User: What chemical problem does this site on a bacterial MIP18 family-like domain-containing protein pose for a nanobody?

Target: MTEQTPNIELKEEQVIEAIKQVHDPEIPVNIYELGLIYEINIYPVNNVHILMTLTSPSCPAAELIPGQVESSVRAIEGVNDVQVELTFDPPYSTDRMTEAAKLTLGFL

Starting nanobody: QLQLVESGGGLVQAGGSLRLSCTASGSTHSMGWFRQGPGKEREFVAVIFWRNGITYYVDSVKGRFTISRDNAKNTLYLQMNSLKSEDTAVYYCAAPRVHPIGLYYWGKGTRVTVSS

Computed backbone of the complex, before any changes:
């Protein structure tokens, strides 16, 4: 066979799009635009690790949002393992918001 | 600024073992090893997450390499067993930067040469 079967490798952009489906319950922007994602790592074979934070350590959605991220990313075709790690080091800062999110929320 | 200092590289016969070390100047969430063989691009080898100890490996080293950490010393280890000529490379210690996302701190590398 002169053609190889296309290699279905997970792209970081696919993971970002899945994360963008998740919103903070009180803030009208998705959590990626809000700056809650610290790391997106894709390891062989299609094992995804996400390091993320919340706007505060006492956020009532602390158990909800990481689970929603895991579920959204796990739904991508070809994903093997998904590990979502929550950290507050460093603490969240609004400087992490995208410019679009800052405009939407009135920070600019 | 996080600084990473590798050690432990050298010349070893095929089938032999080496242990690499990397000392970090501060705290990180994860640390890992990459390698660059002759004429090849730098490739992922292994990672360990500091808090929960979860590890991932590239398939070609599974069962032969073991990544580990000593939290008290901020030191990362790579135990390399059953070495093959294909493992010949400069090995780099790396840690992701939290801001901006997508960048790494890198060590200067340590050379591993596996002779037949």
């Amino acid at each position: 066979m002169t053609e190889q079967t296309p290699n279905i490798e997970l792209k970081e952009e696919q993971v970002i799009e899945a994360i963008k489906q998740v919103h903070d319950p009180e803030i009208p922007v998705n959590i990626y635009e809000l700056g809650l994602i610290y790391e997106i790592n894709i390891y062989p074979v299609n094992n995804v690790h996400i390091l993320m934070t919340l706007t505060s350590p006492s956020c009532p959605a602390a158990e909800l949002i990481p689970g929603q991220v895991e579920s959204s990313v796990r739904a991508i075709e070809g994903v093997n393992d998904v590990q979502v790690e929550l950290t507050f080091d460093p603490p969240y800062s609004t400087d992490r918001m995208t410019e679009a999110a800052k405009l939407t929320l009135g920070f600019l | 600024q996080l600084q990473l200092v590798e050690s432990g590289g050298g010349l070893v016969q095929a089938g032999g073992s080496l242990r690499l070390s990397c000392t970090a100047s501060g705290s990180t969430h994860s640390m890992g090893w990459f390698r660059q063989g002759p004429g090849k691009e730098r490739e992922f080898v292994a990672v360990i997450f500091w808090r929960n100890g979860i590890t991932y490996y590239v398939d070609s080293v599974k069962g032969r390499f073991t990544i580990s950490r000593d939290n008290a010393k901020n030191t990362l280890y790579l135990q390399m067993n059953s070495l093959k000529s294909e493992d010949t490379a400069v090995y780099y210690c790396a840690a992701p930067r939290v801001h901006p996302i997508g960048l790494y701190y890198w060590g200067k590398g340590t050379r591993v040469t596996v002779s037949s």

Model: The site lies largely on strands that mix aromatic and aliphatic side chains with acids and amides, so a binder must cover greasy surface while satisfying nearby polar groups. In the starting model, binder Phe44, Val47, Phe49 and Tyr56 gather around target Tyr43, while the binder's CDR3 loop lies against target Tyr38 and Glu39. Numbering is sequential along each chain, not by antibody convention. All structures and binding effects here are computed, not measured.

User: What happens with histidine 29 to phenylalanine and isoleucine 101 to tyrosine in the binder?

Model: This mutant is predicted to bind far more weakly. His29, in CDR1, rests on target Leu51 and Thr87 and hydrogen-bonds to the Asp89 backbone, while Ile101, in CDR3, meets target Ile37 and Tyr38. Phenylalanine cannot make that bond, but the mutant has no reliable placement, so the cause is uncertain.

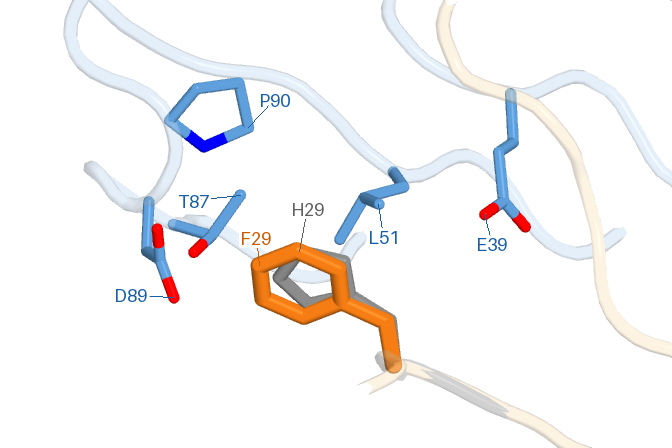
Histidine 29 to phenylalanine, overlaid on the baseline pose, with the old side chain gray, the new one orange, and target residues including Leu51, Thr87 and Asp89 blue. Only one of the repeated predictions is pictured each time, with dashes for its possible hydrogen bonds; the text follows the consensus of the predictions, so the two can differ.

User: And phenylalanine 49 to tyrosine with histidine 99 to glycine?

Model: Predicted binding is far tighter, and this becomes the baseline. Tyr49, in CDR2, keeps the ring contacts with target Tyr43 and His49 and adds hydrogen bonds to Asn41 and Tyr43. Binder position 99 only grazes the target before and after. The hydroxyl plausibly suits this partly polar patch, though this pair alone cannot assign credit.

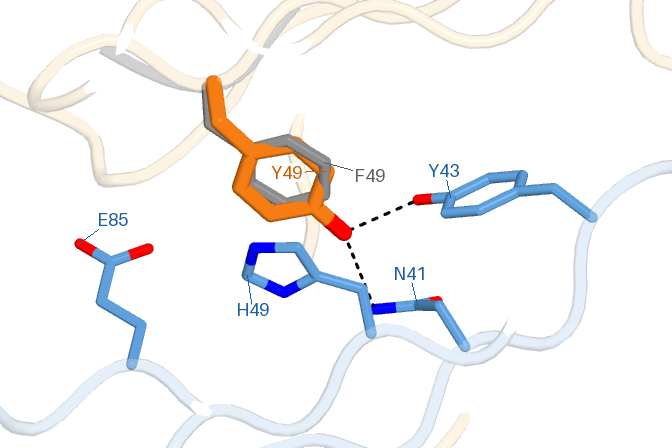
Phenylalanine 49 to tyrosine, beside target Asn41, Tyr43 and His49.

User: What about histidine 29 to isoleucine and valine 47 to isoleucine?

Model: The pair is predicted to bind much more weakly, with no dependable docking. Isoleucine cannot reproduce the histidine's bond to the target Asp89 backbone, and extra bulk at framework position 47 might crowd target Tyr43, which valine already touches.

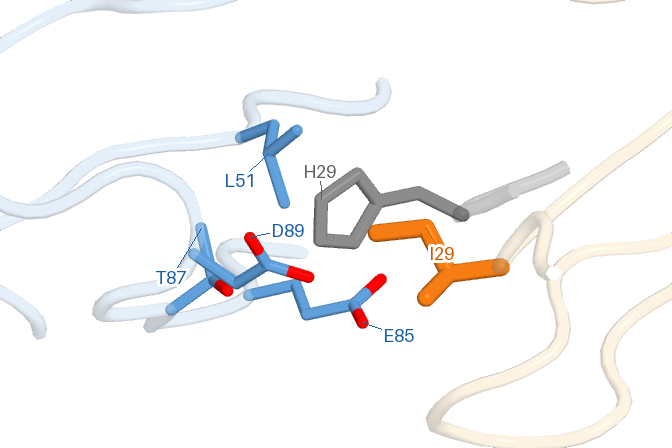
Histidine 29 to isoleucine, overlaid on the baseline pose near target Leu51, Thr87 and Asp89.

User: How does tyrosine 49 to phenylalanine fare with glycine 99 to proline?

Model: It is expected to bind far more weakly. Phe49 still lies against target Tyr43 and His49 but loses the hydrogen bonds to Asn41 and Tyr43. That supports a role for the hydroxyl, although Pro99, which hardly reaches the target, may also constrain CDR3 unfavorably.

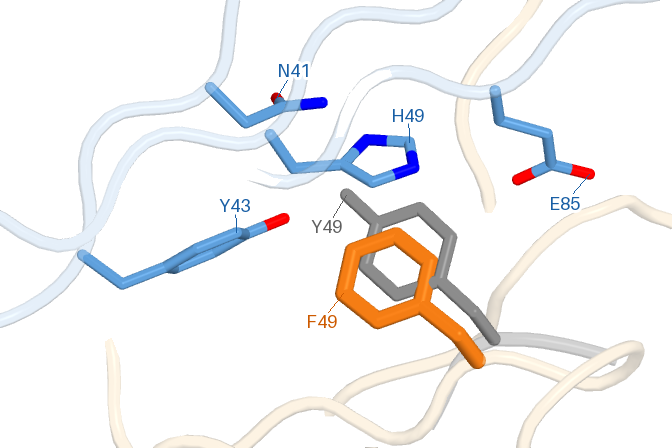
Tyrosine 49 to phenylalanine, beside target Asn41, Tyr43 and His49.

User: And arginine 51 to phenylalanine with isoleucine 101 to valine?

Model: Much weaker binding is predicted, without a trustworthy complex. In the baseline, Arg51 hydrogen-bonds to the target Leu86 backbone and Ile101 contacts target Ile40. Phenylalanine lacks a side-chain donor and valine has less reach, so either could contribute.

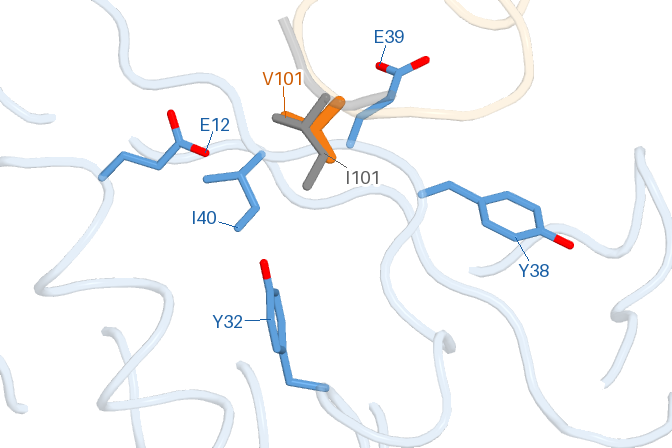
Isoleucine 101 to valine, overlaid on the baseline pose near target Tyr32, Tyr38 and Ile40.

User: What do asparagine 52 to serine and proline 100 to lysine do?

Model: This mutant is predicted to bind more tightly, and both mutations are carried forward. Neither position makes much contact before or after: Ser52 brushes target Glu85, and Lys100 brushes target Tyr38. However, binder Gly99 gains a backbone-to-backbone hydrogen bond with Tyr38, and Ile101 gains contact with target Tyr32 and Ile37. Removing proline may let the loop settle against the strand.

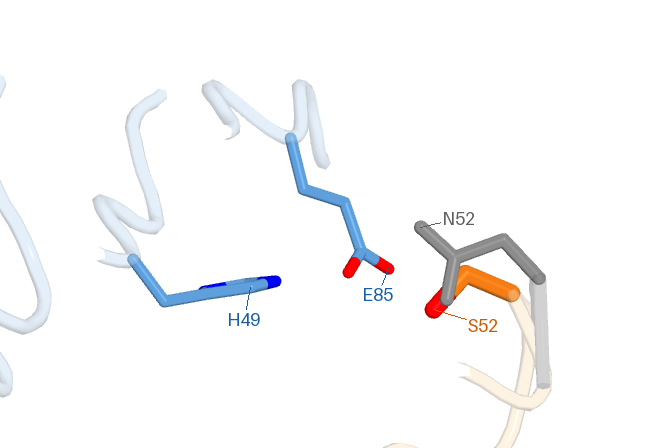
Asparagine 52 to serine, near target His49 and Glu85.

User: What about tryptophan 50 to phenylalanine and glycine 99 to phenylalanine?

Model: The prediction is tighter binding, making this the baseline. Phe99 keeps the backbone bond and lays its ring against target Tyr38, Pro90 and Arg96, a surface glycine cannot cover, although binder Val98 and Ile101 give up some contacts. Neither residue at position 50 engages the target consistently, so Phe99 is the likelier contributor, but it is not changed alone.

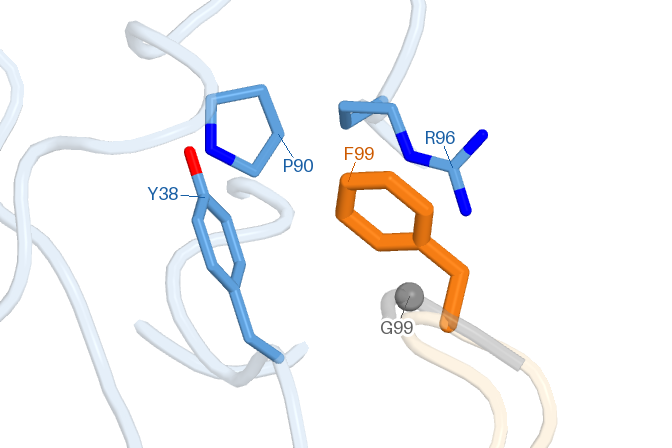
Glycine 99 to phenylalanine, beside target Tyr38, Pro90 and Arg96.

User: And isoleucine 54 to glutamate with isoleucine 101 to leucine?

Model: Modelled binding is far weaker, and no convincing arrangement emerges. Ile54 ordinarily leans on target Gln83, and Ile101 on target Glu12 and Ile40. Glutamate brings charge toward a strand already carrying Glu85, while leucine's different branching may fit poorly.

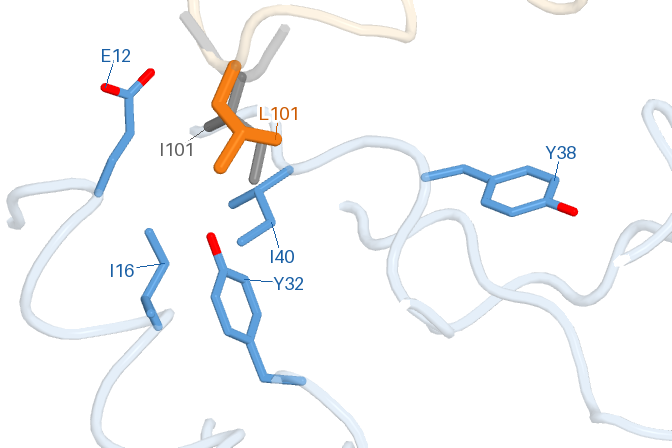
Isoleucine 101 to leucine, overlaid on the baseline pose near target Glu12, Ile16 and Ile40.

User: What follows from tyrosine 49 to alanine and arginine 51 to isoleucine?

Model: The mutant is predicted to bind more weakly. Ala49 still touches target His49 but loses the packing against Tyr43 and the bonds to Asn41 and Tyr43. Ile51 sits against target Glu85, which arginine only skims in this baseline, yet this and other new contacts apparently fail to compensate.

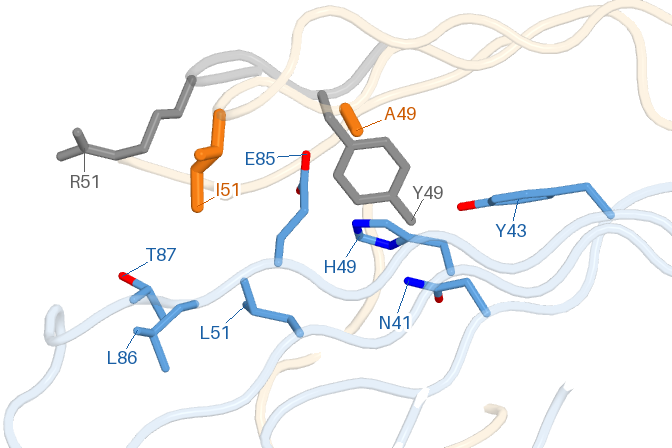
Tyrosine 49 to alanine and arginine 51 to isoleucine, near target Asn41, Tyr43, His49 and Glu85.

User: How about phenylalanine 99 to glycine with leucine 103 to tyrosine?

Model: Predicted binding is about the same, so the baseline stays. Gly99 keeps the backbone bond to target Tyr38 but loses the ring contacts, while Tyr103 hydrogen-bonds to target Tyr43 where leucine has no stable partner. Gains and losses may cancel.

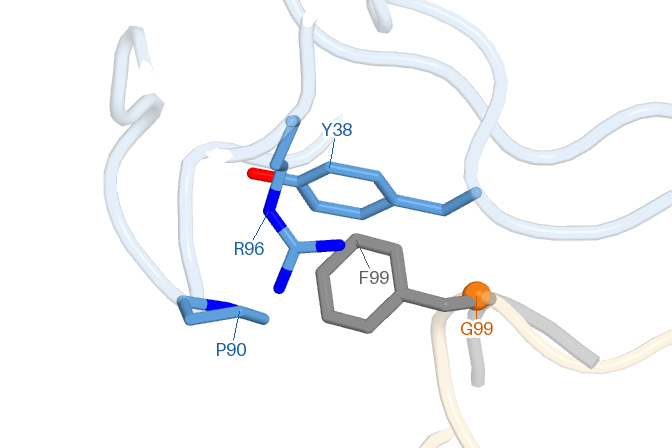
Phenylalanine 99 to glycine, beside target Tyr38, Pro90 and Arg96.

User: And histidine 29 to tyrosine with tyrosine 104 to glycine?

Model: This one is computed to bind far more weakly and cannot be placed reliably. Tyrosine may be too large for the histidine's niche by target Leu51, Thr87 and Asp89, while glycine removes the side chain that hydrogen-bonds to target Asn41.

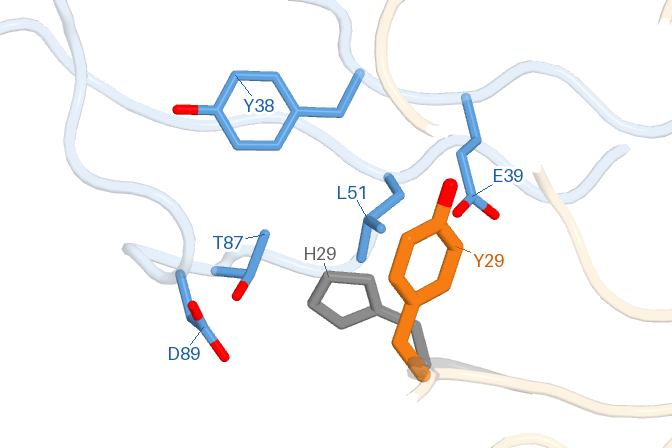
Histidine 29 to tyrosine, overlaid on the baseline pose near target Leu51, Thr87 and Asp89.

User: What of serine 30 to leucine and tyrosine 56 to aspartate?

Model: Binding is predicted to weaken greatly, leaving the pose uncertain. Ser30 only grazes target Glu39, whereas Tyr56 spreads across target Tyr43, Asn47 and His49. A short, charged aspartate probably cannot replace that ring, though leucine's bulk may also matter.

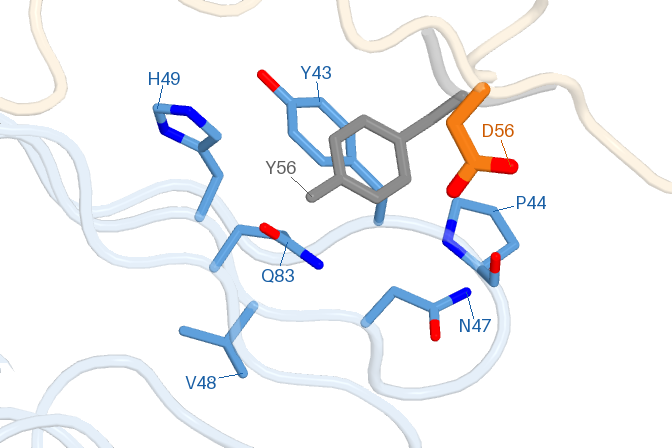
Tyrosine 56 to aspartate, overlaid on the baseline pose near target Tyr43, Asn47 and His49.

User: And arginine 97 to aspartate with isoleucine 101 to serine?

Model: Together they give weaker predicted binding. Position 97 has no lasting target contact either way, but Ser101 loses the isoleucine's hold on target Glu12 and Ile40. Binder Phe99 also loses its backbone bond and its packing against target Tyr38 and Arg96, suggesting that the disturbance spreads along CDR3.

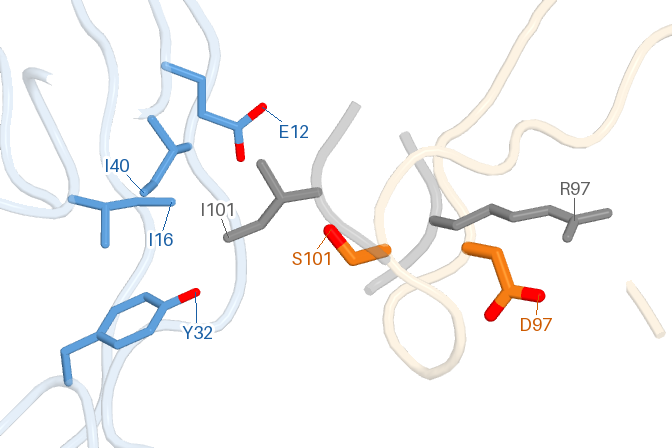
Isoleucine 101 to serine and arginine 97 to aspartate, with target Glu12, Ile16, Tyr32 and Ile40.

User: What happens with tyrosine 49 to glutamate and isoleucine 54 to proline?

Model: The mutant is expected to bind much more weakly, with no credible docking. Glutamate removes the ring that meets target Tyr43 and His49, and proline may distort CDR2 where isoleucine contacts target Gln83.

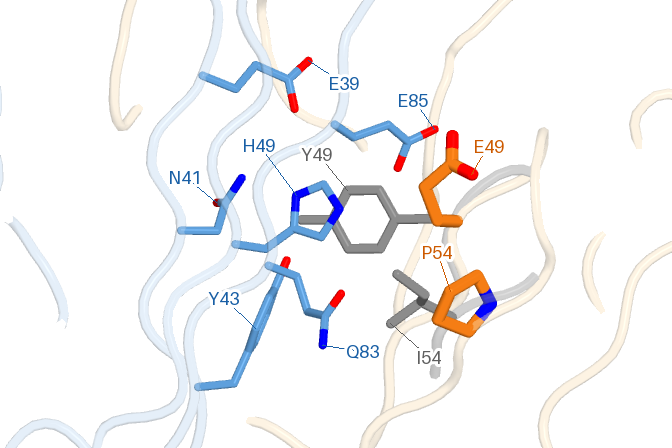
Tyrosine 49 to glutamate and isoleucine 54 to proline, overlaid on the baseline pose near target Tyr43, His49 and Gln83.

User: How about serine 52 to histidine with tyrosine 56 to valine?

Model: Far weaker binding is the prediction, and the complex is unresolved. Histidine may not fit where Ser52 now hydrogen-bonds to target Glu85. Valine is hydrophobic but, like aspartate, probably too short to span target Tyr43, Asn47 and His49.

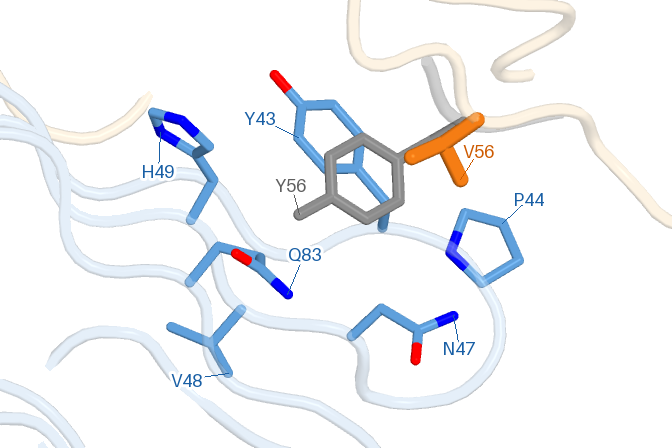
Tyrosine 56 to valine, overlaid on the baseline pose near target Tyr43, Asn47 and His49.

User: And glycine 102 to asparagine with tyrosine 104 to phenylalanine?

Model: Predicted binding is essentially unchanged, and neither mutation is kept. Where glycine only brushes target Glu12, Asn102 hydrogen-bonds to it and to the Ile40 and Ile42 backbones. Meanwhile, binder positions 104 and 49 both lose their bonds to target Asn41, which may offset the gain.

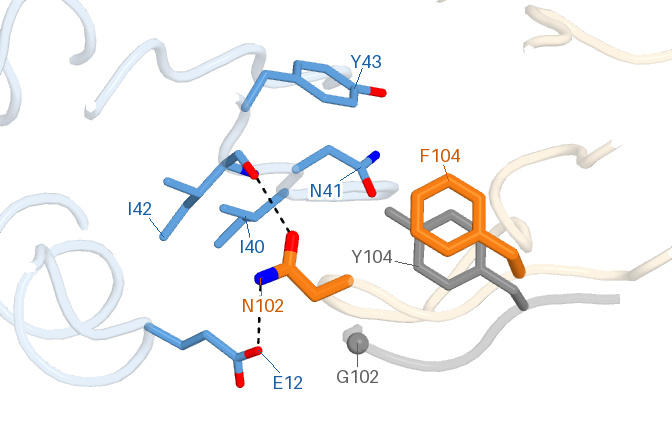
Glycine 102 to asparagine and tyrosine 104 to phenylalanine, near target Glu12, Ile40, Asn41 and Ile42.

User: Which design comes out best overall?

Model: It is the baseline carrying Tyr49, Phe50, Ser52, Phe99 and Lys100, which is predicted to bind far more tightly than the start and has a confidently modelled interface.

Its sequence: QLQLVESGGGLVQAGGSLRLSCTASGSTHSMGWFRQGPGKEREFVAVIYFRSGITYYVDSVKGRFTISRDNAKNTLYLQMNSLKSEDTAVYYCAAPRVFKIGLYYWGKGTRVTVSS

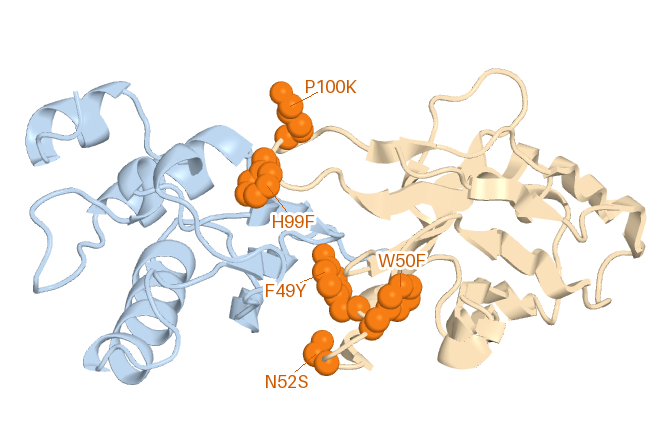
The whole final complex, with the target pale blue, the binder pale orange and side chains that differ from the start as orange spheres.

User: So what does this target want from a binder?

Model: The predictions favor aromatic coverage of target Tyr43 and His49, with hydrogen bonds at the edges. On the binder, that means tyrosines at 49 and 56, supported by Phe44 and Val47, with the Tyr49 and Tyr104 hydroxyls reaching target Asn41. They also favor His29 for combined packing and backbone bonding, a small polar Ser52 beside target Glu85, and aliphatic Ile54 against target Gln83.

In CDR3, the favored arrangement pairs the backbone of position 99 with target Tyr38 and sets Ile101 against target Glu12 and Ile40. Phenylalanine at 99 adds packing, although glycine does about as well when accompanied by Tyr103.

The predictions argue against removing the rings at 49 and 56, placing proline at 99, introducing glutamate or proline at 54, or replacing His29 or Ili101, even with similar side chains. Because every mutant changes a pair of residues, these preferences for individual positions remain inferences.